The target is an apoptosis-related protein from Plasmodiidae: MNAERAEANSRLLELSKRNLENKTQKELEQKQKQEEQQEQRRIIMKSLLTPDAHARLSRIAIVKEEKARRIEDIIIRNSQMGLLHRKIDDEQLIKIIEQVSEKIYKKEPVIEIRRRKQFDDDDDFNEEDYT

The starting binder is a nanobody: QVQLQESGGGLVQAGGSLRLSCTTSGFTGDGRPTSWFRQAPGEEREFVGAISYSGGKTYYADSVKGRFTISRDNAKNTFYLQMNSLKTEDTAVYYCAAAQIIVDNPDDINYWGQGTQVTVSS

The predicted pose of the binder on its target:
């Protein structure tokens, strides 16, 4: 009886260790993937903007992160659509900022703060090959 | 003051063709990418396609790719949508749209035309 309990306890401890290691490994892999995506985004944004435009957007991101993210998403989408033939300069970026600001204020006021729920599939371009 | 005006809509049989025009005015400075959207009754506006200012780059929604062609004549401030092999599901009000940068989400479009009706009969 004591030998069987000791063996059973040892197996339970080993399974618990394996489960903890698996969770830790998944968390590390998720963090690494997230860091890779953030770095890819930085590289992409630097490639799509002139230095002056990149600096302006970076300053906006410090104060208005959500607005800066929306501007970045729009620029990246245009690149994916093949509609950009040169880097976006500072003058054009200022106009894009104005376009985004106008839409934010024109949308019904935030008295009812309803952010659209993120949906997983319809906006994910990774499922289609575009060149 | 940016203004957009569509023309060329009408009734056409399935398999037929139509060419829509969009005349723009009031842009200051550089030209802007231009896009076409459409709205069927009871539906939201749907992206059709876009063209860069230079006219060298185009992008189309999958539902119209290969059948529709967008072109631009900057000297006339006019944008065209050539629609071929029309289907009944192409029936909609067609809008030209302009923004400083084009997106396929109508919520991000600042300037719309009045719309022109296209009706495709079977």
């Amino acid at each position: 009886m004591n030998a069987e309990r000791a063996e059973a306890n040892s197996r339970l401890l080993e399974l618990s260790k394996r489960n903890l290691e698996n969770k830790t490994q998944k968390e590390l892999e998720q963090k690494q993937k997230q860091e890779e995506q953030q770095e890819q985004r930085r590289i992409i944004m630097k490639s799509l903007l002139t230095p002056d435009a990149h600096a302006r957007l970076s300053r906006i991101a410090i104060v208005k992160e959500e607005k800066a993210r929306r501007i970045e998403d729009i620029i990246i989408r245009n690149s994916q659509m093949g509609l950009l033939h040169r880097k976006i300069d500072d003058e054009q970026l200022i106009k894009i900022i104005e376009q985004v600001s106008e839409k934010i204020y024109k949308k019904e006021p935030v008295i009812e703060i309803r952010r659209r729920k993120q949906f997983d599939d319809d906006d994910d371009f990774n499922e289609e090959d575009y060149t | 003051q940016v203004q957009l005006q569509e023309s060329g809509g009408g009734l056409v049989q399935a398999g037929g063709s139509l060419r829509l025009s969009c005349t723009t005015s009031g842009f200051t400075g550089d030209g802007r990418p231009t896009s076409w959207f459409r709205q069927a009754p009871g539906e939201e506006r749907e992206f059709v396609g876009a063209i860069s200012y230079s006219g060298g780059k185009t992008y189309y929604a999958d539902s119209v790719k290969g059948r529709f062609t967008i072109s631009r004549d900057n000297a006339k401030n006019t944008f065209y949508l050539q629609m071929n092999s029309l289907k009944t599901e192409d029936t909609a009000v067609y809008y030209c749209a302009a923004a400083q940068i084009i997106v396929d989400n109508p919520d991000d479009i600042n300037y719309w035309g009045q719309g022109t009706q296209v009706t495709v009969s079977s």

The site spans two target helices and the loop between them. It mixes hydrophobic residues (Ile74, Met81, Leu83, Ile96) with polar Asn78 and Gln99 and positively charged Arg70, Arg77, Lys95 and Lys103. The nanobody meets it mainly through its third binding loop, CDR3.

Every structure and outcome here is predicted, with no binding measurements involved. Numbering is sequential along each chain, not by an antibody scheme. All mutations are in the binder, and each mutant is compared with the template, the best design so far.

The first mutant combines Asp104Pro and Ile109Val. Asp104 forms a salt bridge with target Arg77, while the Ile109 backbone hydrogen-bonds to target Lys103. The modelled interaction gets weaker, and no reliable pose emerges. Proline removes a charge and constrains the loop, a plausible cause, though either mutation could be responsible.

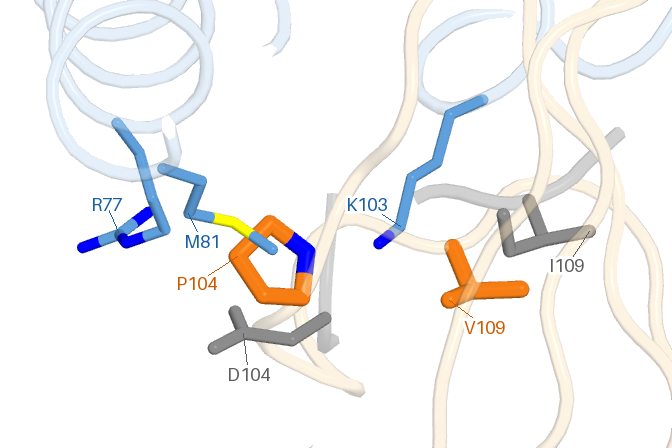
Asp104Pro and Ile109Val, with old side chains gray, new ones orange, and target Arg77, Met81 and Lys103 blue. The close-ups each come from a single predicted structure, whose polar contacts are dashed; only those that persist from model to model count as bonds in the text.

Ile109Tyr changes only the residue whose backbone bonds to target Lys103. This mutant is predicted to bind more tightly and becomes the template. The bond survives and the pose shifts: binder Asp30 gains a salt bridge with target Lys95, and binder Val103 settles against target Arg77, which loses its hydrogen bond to binder Tyr59. Tyr109 adds no contact itself, so its benefit is probably indirect.

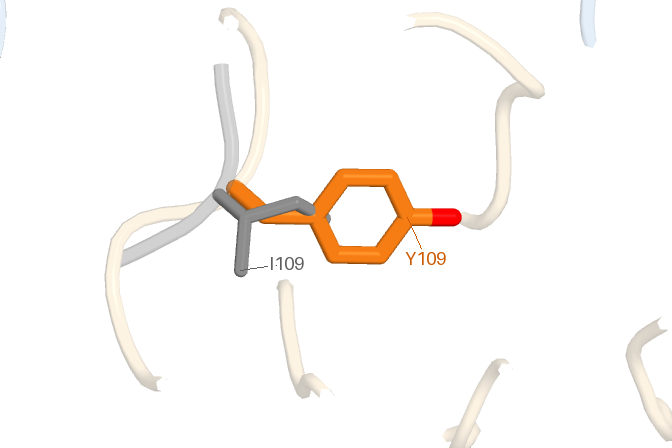
Ile109Tyr, with no target residue near enough to show.

Next come Gln100Tyr and Ile101Val. Gln100 lies against target Lys95, Ile96 and Gln99, and Ile101 against target Asn78 and Ile96. Predicted binding is far weaker, with no dependable pose. The shorter valine may leave a gap, but the pair's effects cannot be separated here.

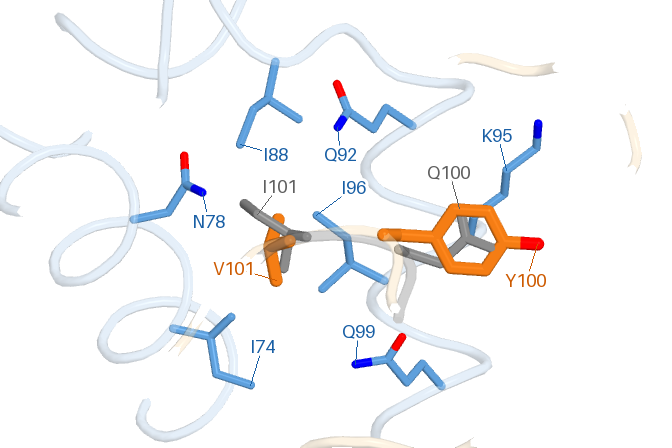
Gln100Tyr and Ile101Val laid onto the template's pose, near target Asn78, Lys95, Ile96 and Gln99.

Asp30Ser and Asp107Phe replace two acids, the first paired with target Lys95, the second just grazing target Arg70 and Lys103. The modelled interaction gets much weaker, and the binder's placement is uncertain. Losing two negative charges probably suits this basic surface poorly.

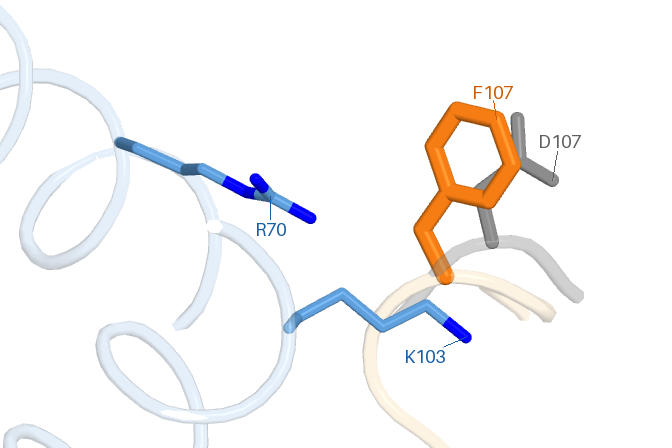
Asp107Phe on the template's pose, beside target Arg70 and Lys103.

Gln100Tyr returns, now with Ile102Val. Gln100 sits along the target's Lys95 helix, while Ile102 touches target Leu83 and bonds through its backbone to target Asn78. Tighter binding is predicted, and both mutations enter the template. Tyr100 still rests on target Lys95, Val102 keeps only the backbone bond, and binder Ile101 gains contact with target Ile74 and a backbone bond to target Gln99. Better seating of Ile101 may explain the gain. Since Tyr100 is tolerated here, the earlier loss likely involves Ile101Val.

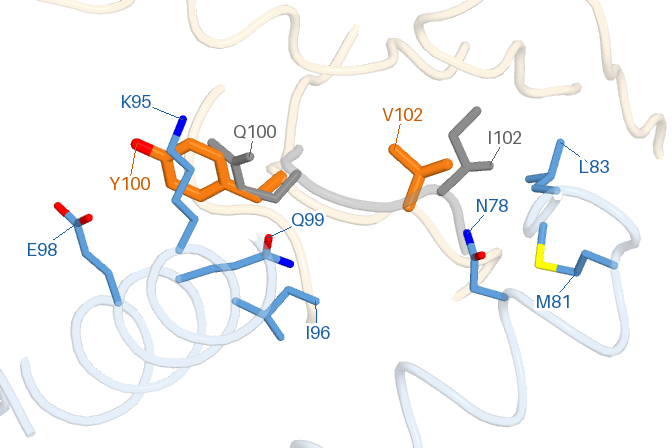
Gln100Tyr and Ile102Val among target Asn78, Leu83, Lys95 and Gln99.

Val102Leu enlarges a residue that holds target Asn78 through its backbone alone. The mutant is predicted to bind far more weakly. Leucine reaches target Met81 and Leu83, but the pose moves, separating binder Phe47, Lys57 and Val103 from target Met81, His85 and Arg77, respectively. Local packing seems to come at the expense of the wider fit.

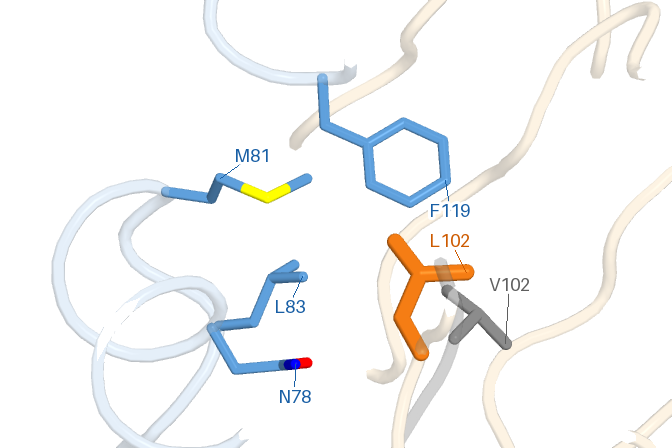
Val102Leu near target Asn78, Met81 and Leu83, with the template laid onto the new pose.

Asn110Gly removes a side chain that hydrogen-bonds to the backbone of target Gln99 and leans on target Lys103. The modelled interaction weakens sharply. Glycine makes no lasting contact, and binder Val103 and Asp104 lose packing too, suggesting that asparagine steadies much of CDR3.

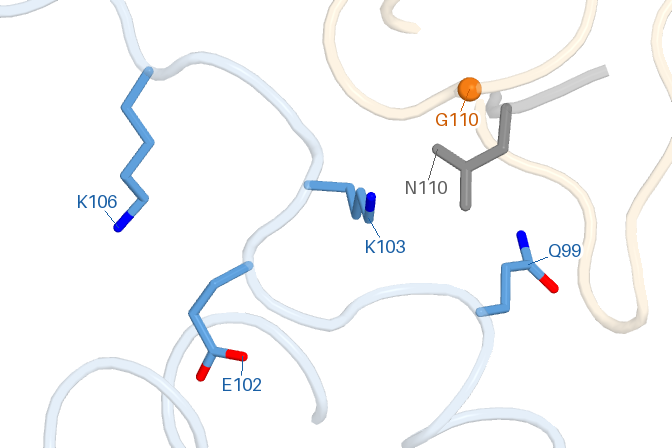
Asn110Gly beside target Gln99, Glu102 and Lys103.

In CDR2, Ser52Leu alters a residue that only brushes target Leu83. Binding is predicted to be much weaker, and no clear pose results. There may be too little room for leucine beside the target's loop.

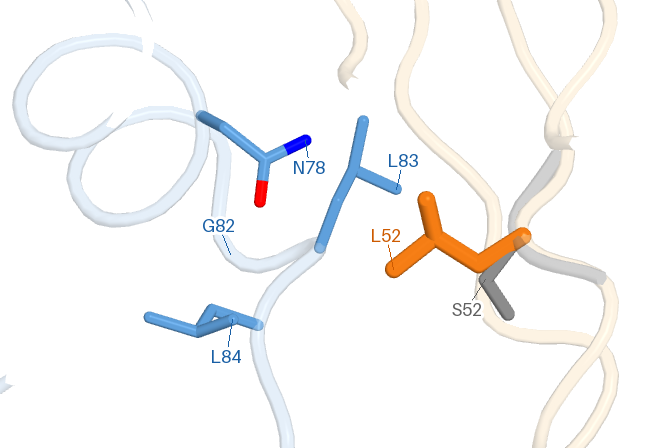
Ser52Leu on the template's pose, facing target Asn78, Gly82, Leu83 and Leu84.

Lys57Ser, Ile101Arg and Val102Ala arrive together. Lys57 rests on target Leu83 and His85, Ile101 nestles among target Ile74, Ile75, Asn78 and Ile96, and the Val102 backbone bonds to target Asn78. The modelled interaction gets stronger, so all three are carried forward.

Ser57 now hydrogen-bonds to target His85. Arg101 still packs against target Asn78 and Ile96, presumably using its long hydrocarbon stem, and both it and Ala102 keep their backbone bonds. The new hydrogen bond and reduced bulk at binder position 102 may help, but no single mutation can take the credit.

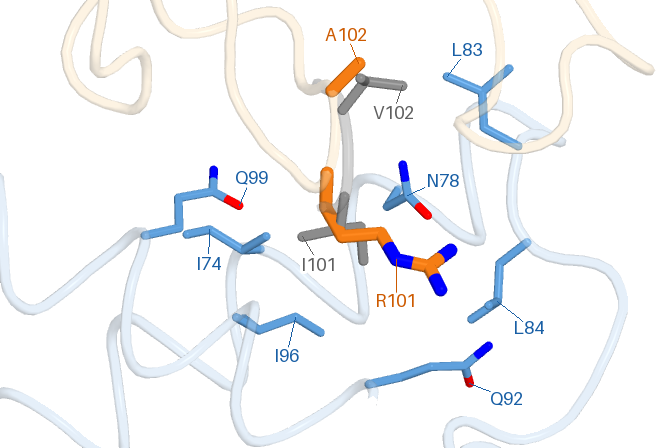
Ile101Arg and Val102Ala among target Ile74, Asn78, Leu83, Ile96 and Gln99.

Asp107Glu lengthens a residue whose backbone now bonds to target Arg70. Predicted binding is essentially unchanged, and the template stays. Glutamate only skims target Arg70 and Lys103, so the retained charge may matter more than that bond.

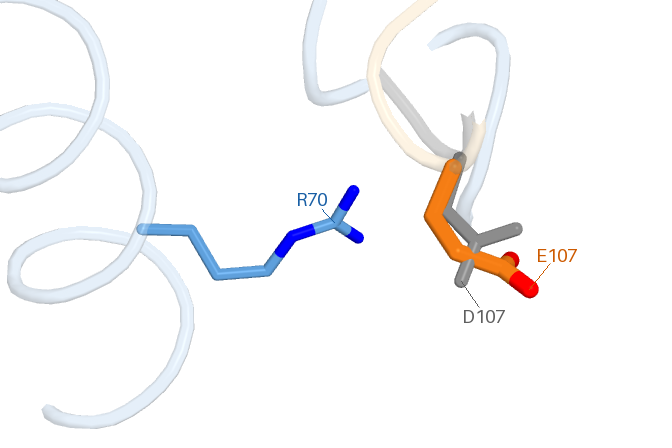
Asp107Glu next to target Arg70.

Tyr111Asp replaces a hydrogen-bond partner of target Glu102. A far weaker modelled interaction follows, without a trustworthy pose. Aspartate is probably too short to keep the bond, and the two acids may repel.

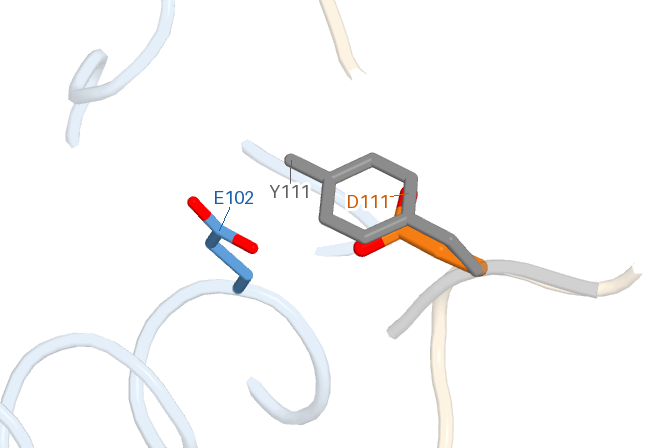
Tyr111Asp on the template's pose, opposite target Glu102.

Val103Gln changes a side chain tucked against target Ile74, Arg77 and Asn78. This mutant is predicted to bind much more weakly and has no well-defined placement. A longer, polar group likely fits badly where compact valine sits.

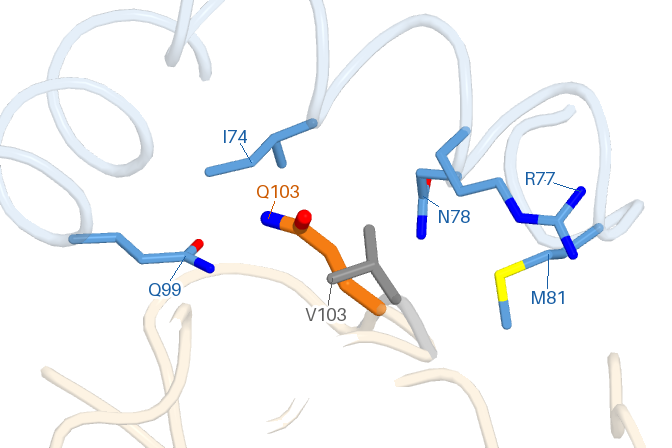
Val103Gln on the template's pose, among target Ile74, Arg77 and Asn78.

Ser52Gly is paired with Asp104Thr. In this template Ser52 lies against target Leu83, while Asp104 pairs with target Arg77 and touches target Met81. The modelled interaction gets far weaker and the pose is unresolved. Threonine cannot form the salt bridge, and glycine may also loosen CDR2.

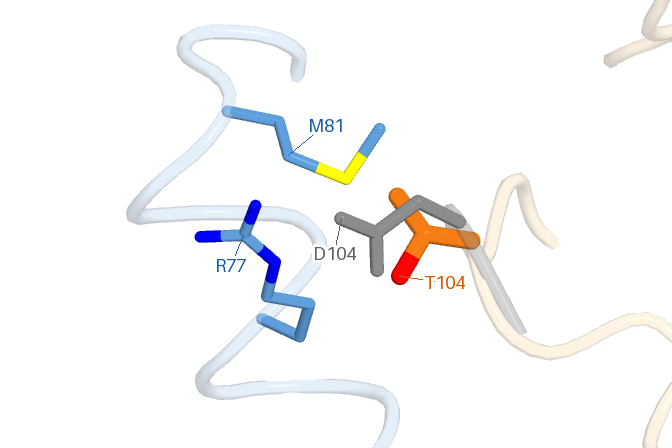
Asp104Thr on the template's pose, by target Arg77 and Met81.

Ser57Glu and Tyr59Arg change the serine bonded to target His85 and the ring lying on target Met81 and Leu83. Predicted binding falls steeply. With no credible pose, one can only infer that long, charged side chains suit this largely hydrophobic corner poorly.

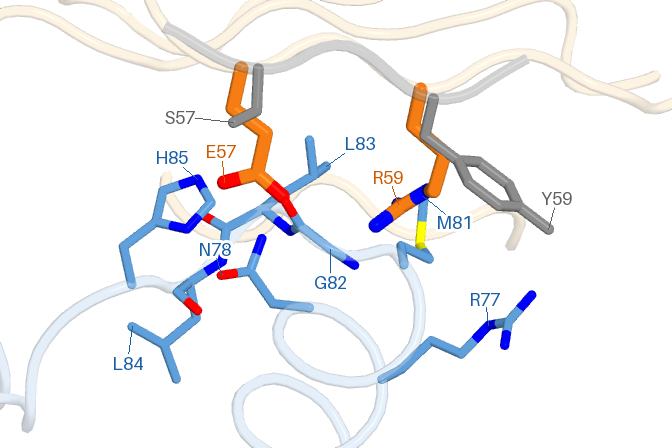
Ser57Glu and Tyr59Arg on the template's pose, near target Arg77, Met81, Leu83 and His85.

Tyr59Asp and Val103Glu put acids in place of that same ring and the valine touching target Ile74, Arg77 and Asn78. The mutant is predicted to bind far more weakly, with no settled pose. Even near an arginine, negative charge apparently cannot replace hydrophobic packing.

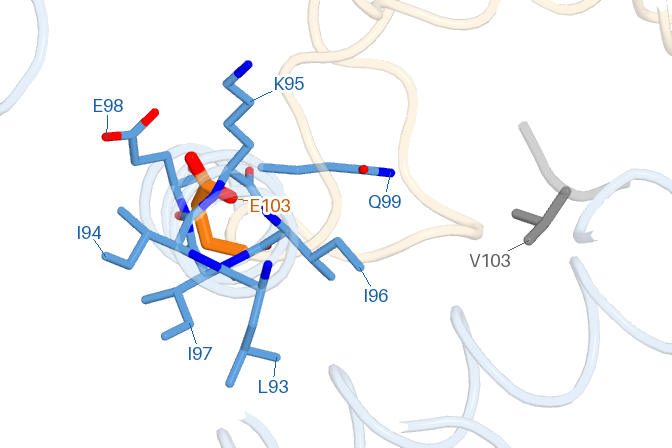
Val103Glu on the template's pose, shown with target Leu93 through Gln99.

Another mutant combines Tyr59Met, Ala99His and Asp104Glu. Tyr59 covers target Met81 and Leu83, binder Ala99 touches target Gln99, and Asp104 pairs with target Arg77. The modelled interaction is much weaker and its geometry uncertain. Histidine may crowd the interface, or the other two may keep suitable chemistry in an unsuitable shape.

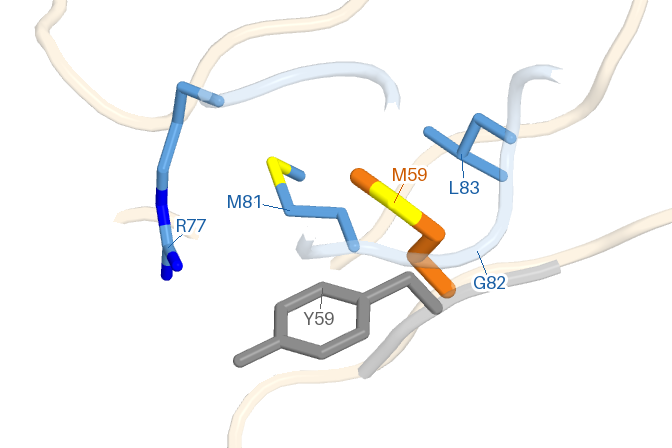
Tyr59Met on the template's pose, beside target Arg77, Met81 and Leu83.

Asp104Gly, on its own, removes the side chain contacting target Arg77 and Met81. Much weaker binding is predicted. Glycine finds no steady partner, the pose shifts, and binder Val103 and Asn110 lose packing against target Ile74 and Gln99, respectively. The salt bridge probably anchors the loop, consistent with the losses in every mutant that replaces Asp104.

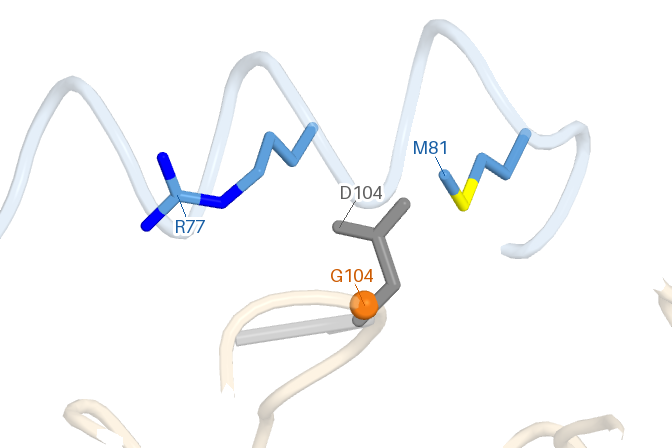
Asp104Gly with target Arg77 and Met81.

Asn110Lys swaps out the amide that lies against target Gln99 and bonds to its backbone. The modelled interaction gets far weaker, leaving no reliable pose. Like glycine, lysine probably fails to reproduce that bond, and target Lys103 may also repel it.

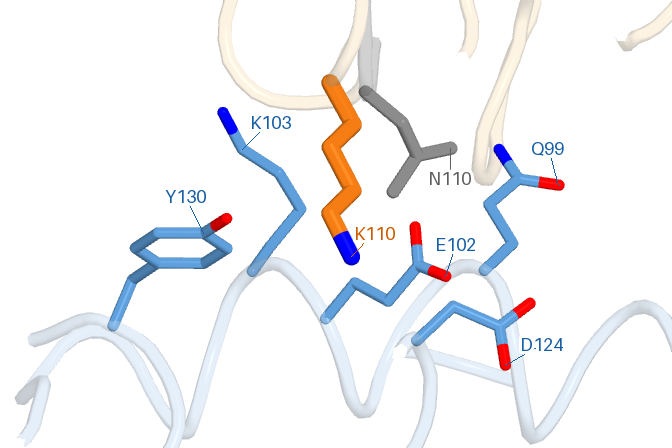
Asn110Lys on the template's pose, near target Gln99, Glu102 and Lys103.

The best design carries Lys57Ser, Gln100Tyr, Ile101Arg, Ile102Ala and Ile109Tyr, and is predicted to bind far more tightly than the starting nanobody: QVQLQESGGGLVQAGGSLRLSCTTSGFTGDGRPTSWFRQAPGEEREFVGAISYSGGSTYYADSVKGRFTISRDNAKNTFYLQMNSLKTEDTAVYYCAAAYRAVDNPDDYNYWGQGTQVTVSS

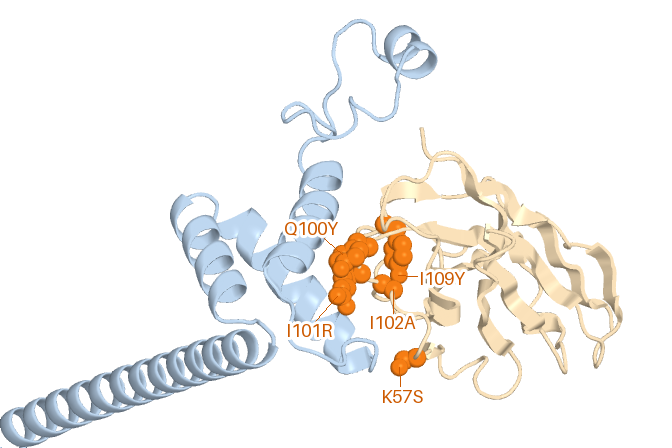
The final complex, with the target pale blue, the binder pale orange and the mutated side chains as orange spheres.

Against this target, the predictions favor well-placed acids around a snug core. Binder Asp30, Asp104 and Asp108 pair with target Lys95, Arg77 and Arg70, respectively, with the clearest evidence for Asp104. Packing comes from the binder's compact Val103, aromatic Phe47 and Tyr59 on target Met81, and binder Tyr100 and Arg101 on target Ile96. Small residues suit binder positions 52 and 102, and tyrosine helps at 109. Neutral hydrogen-bonding groups complete the interface, with binder Ser57, Asn110 and Tyr111 reaching target His85, Gln99 and Glu102.

On the binder, the predictions argue against replacing Asp104 or Asn110, placing leucine at 52 or 102, making 103 polar, or making 111 acidic. Charge at 59 also looks risky, though it appears only alongside other mutations.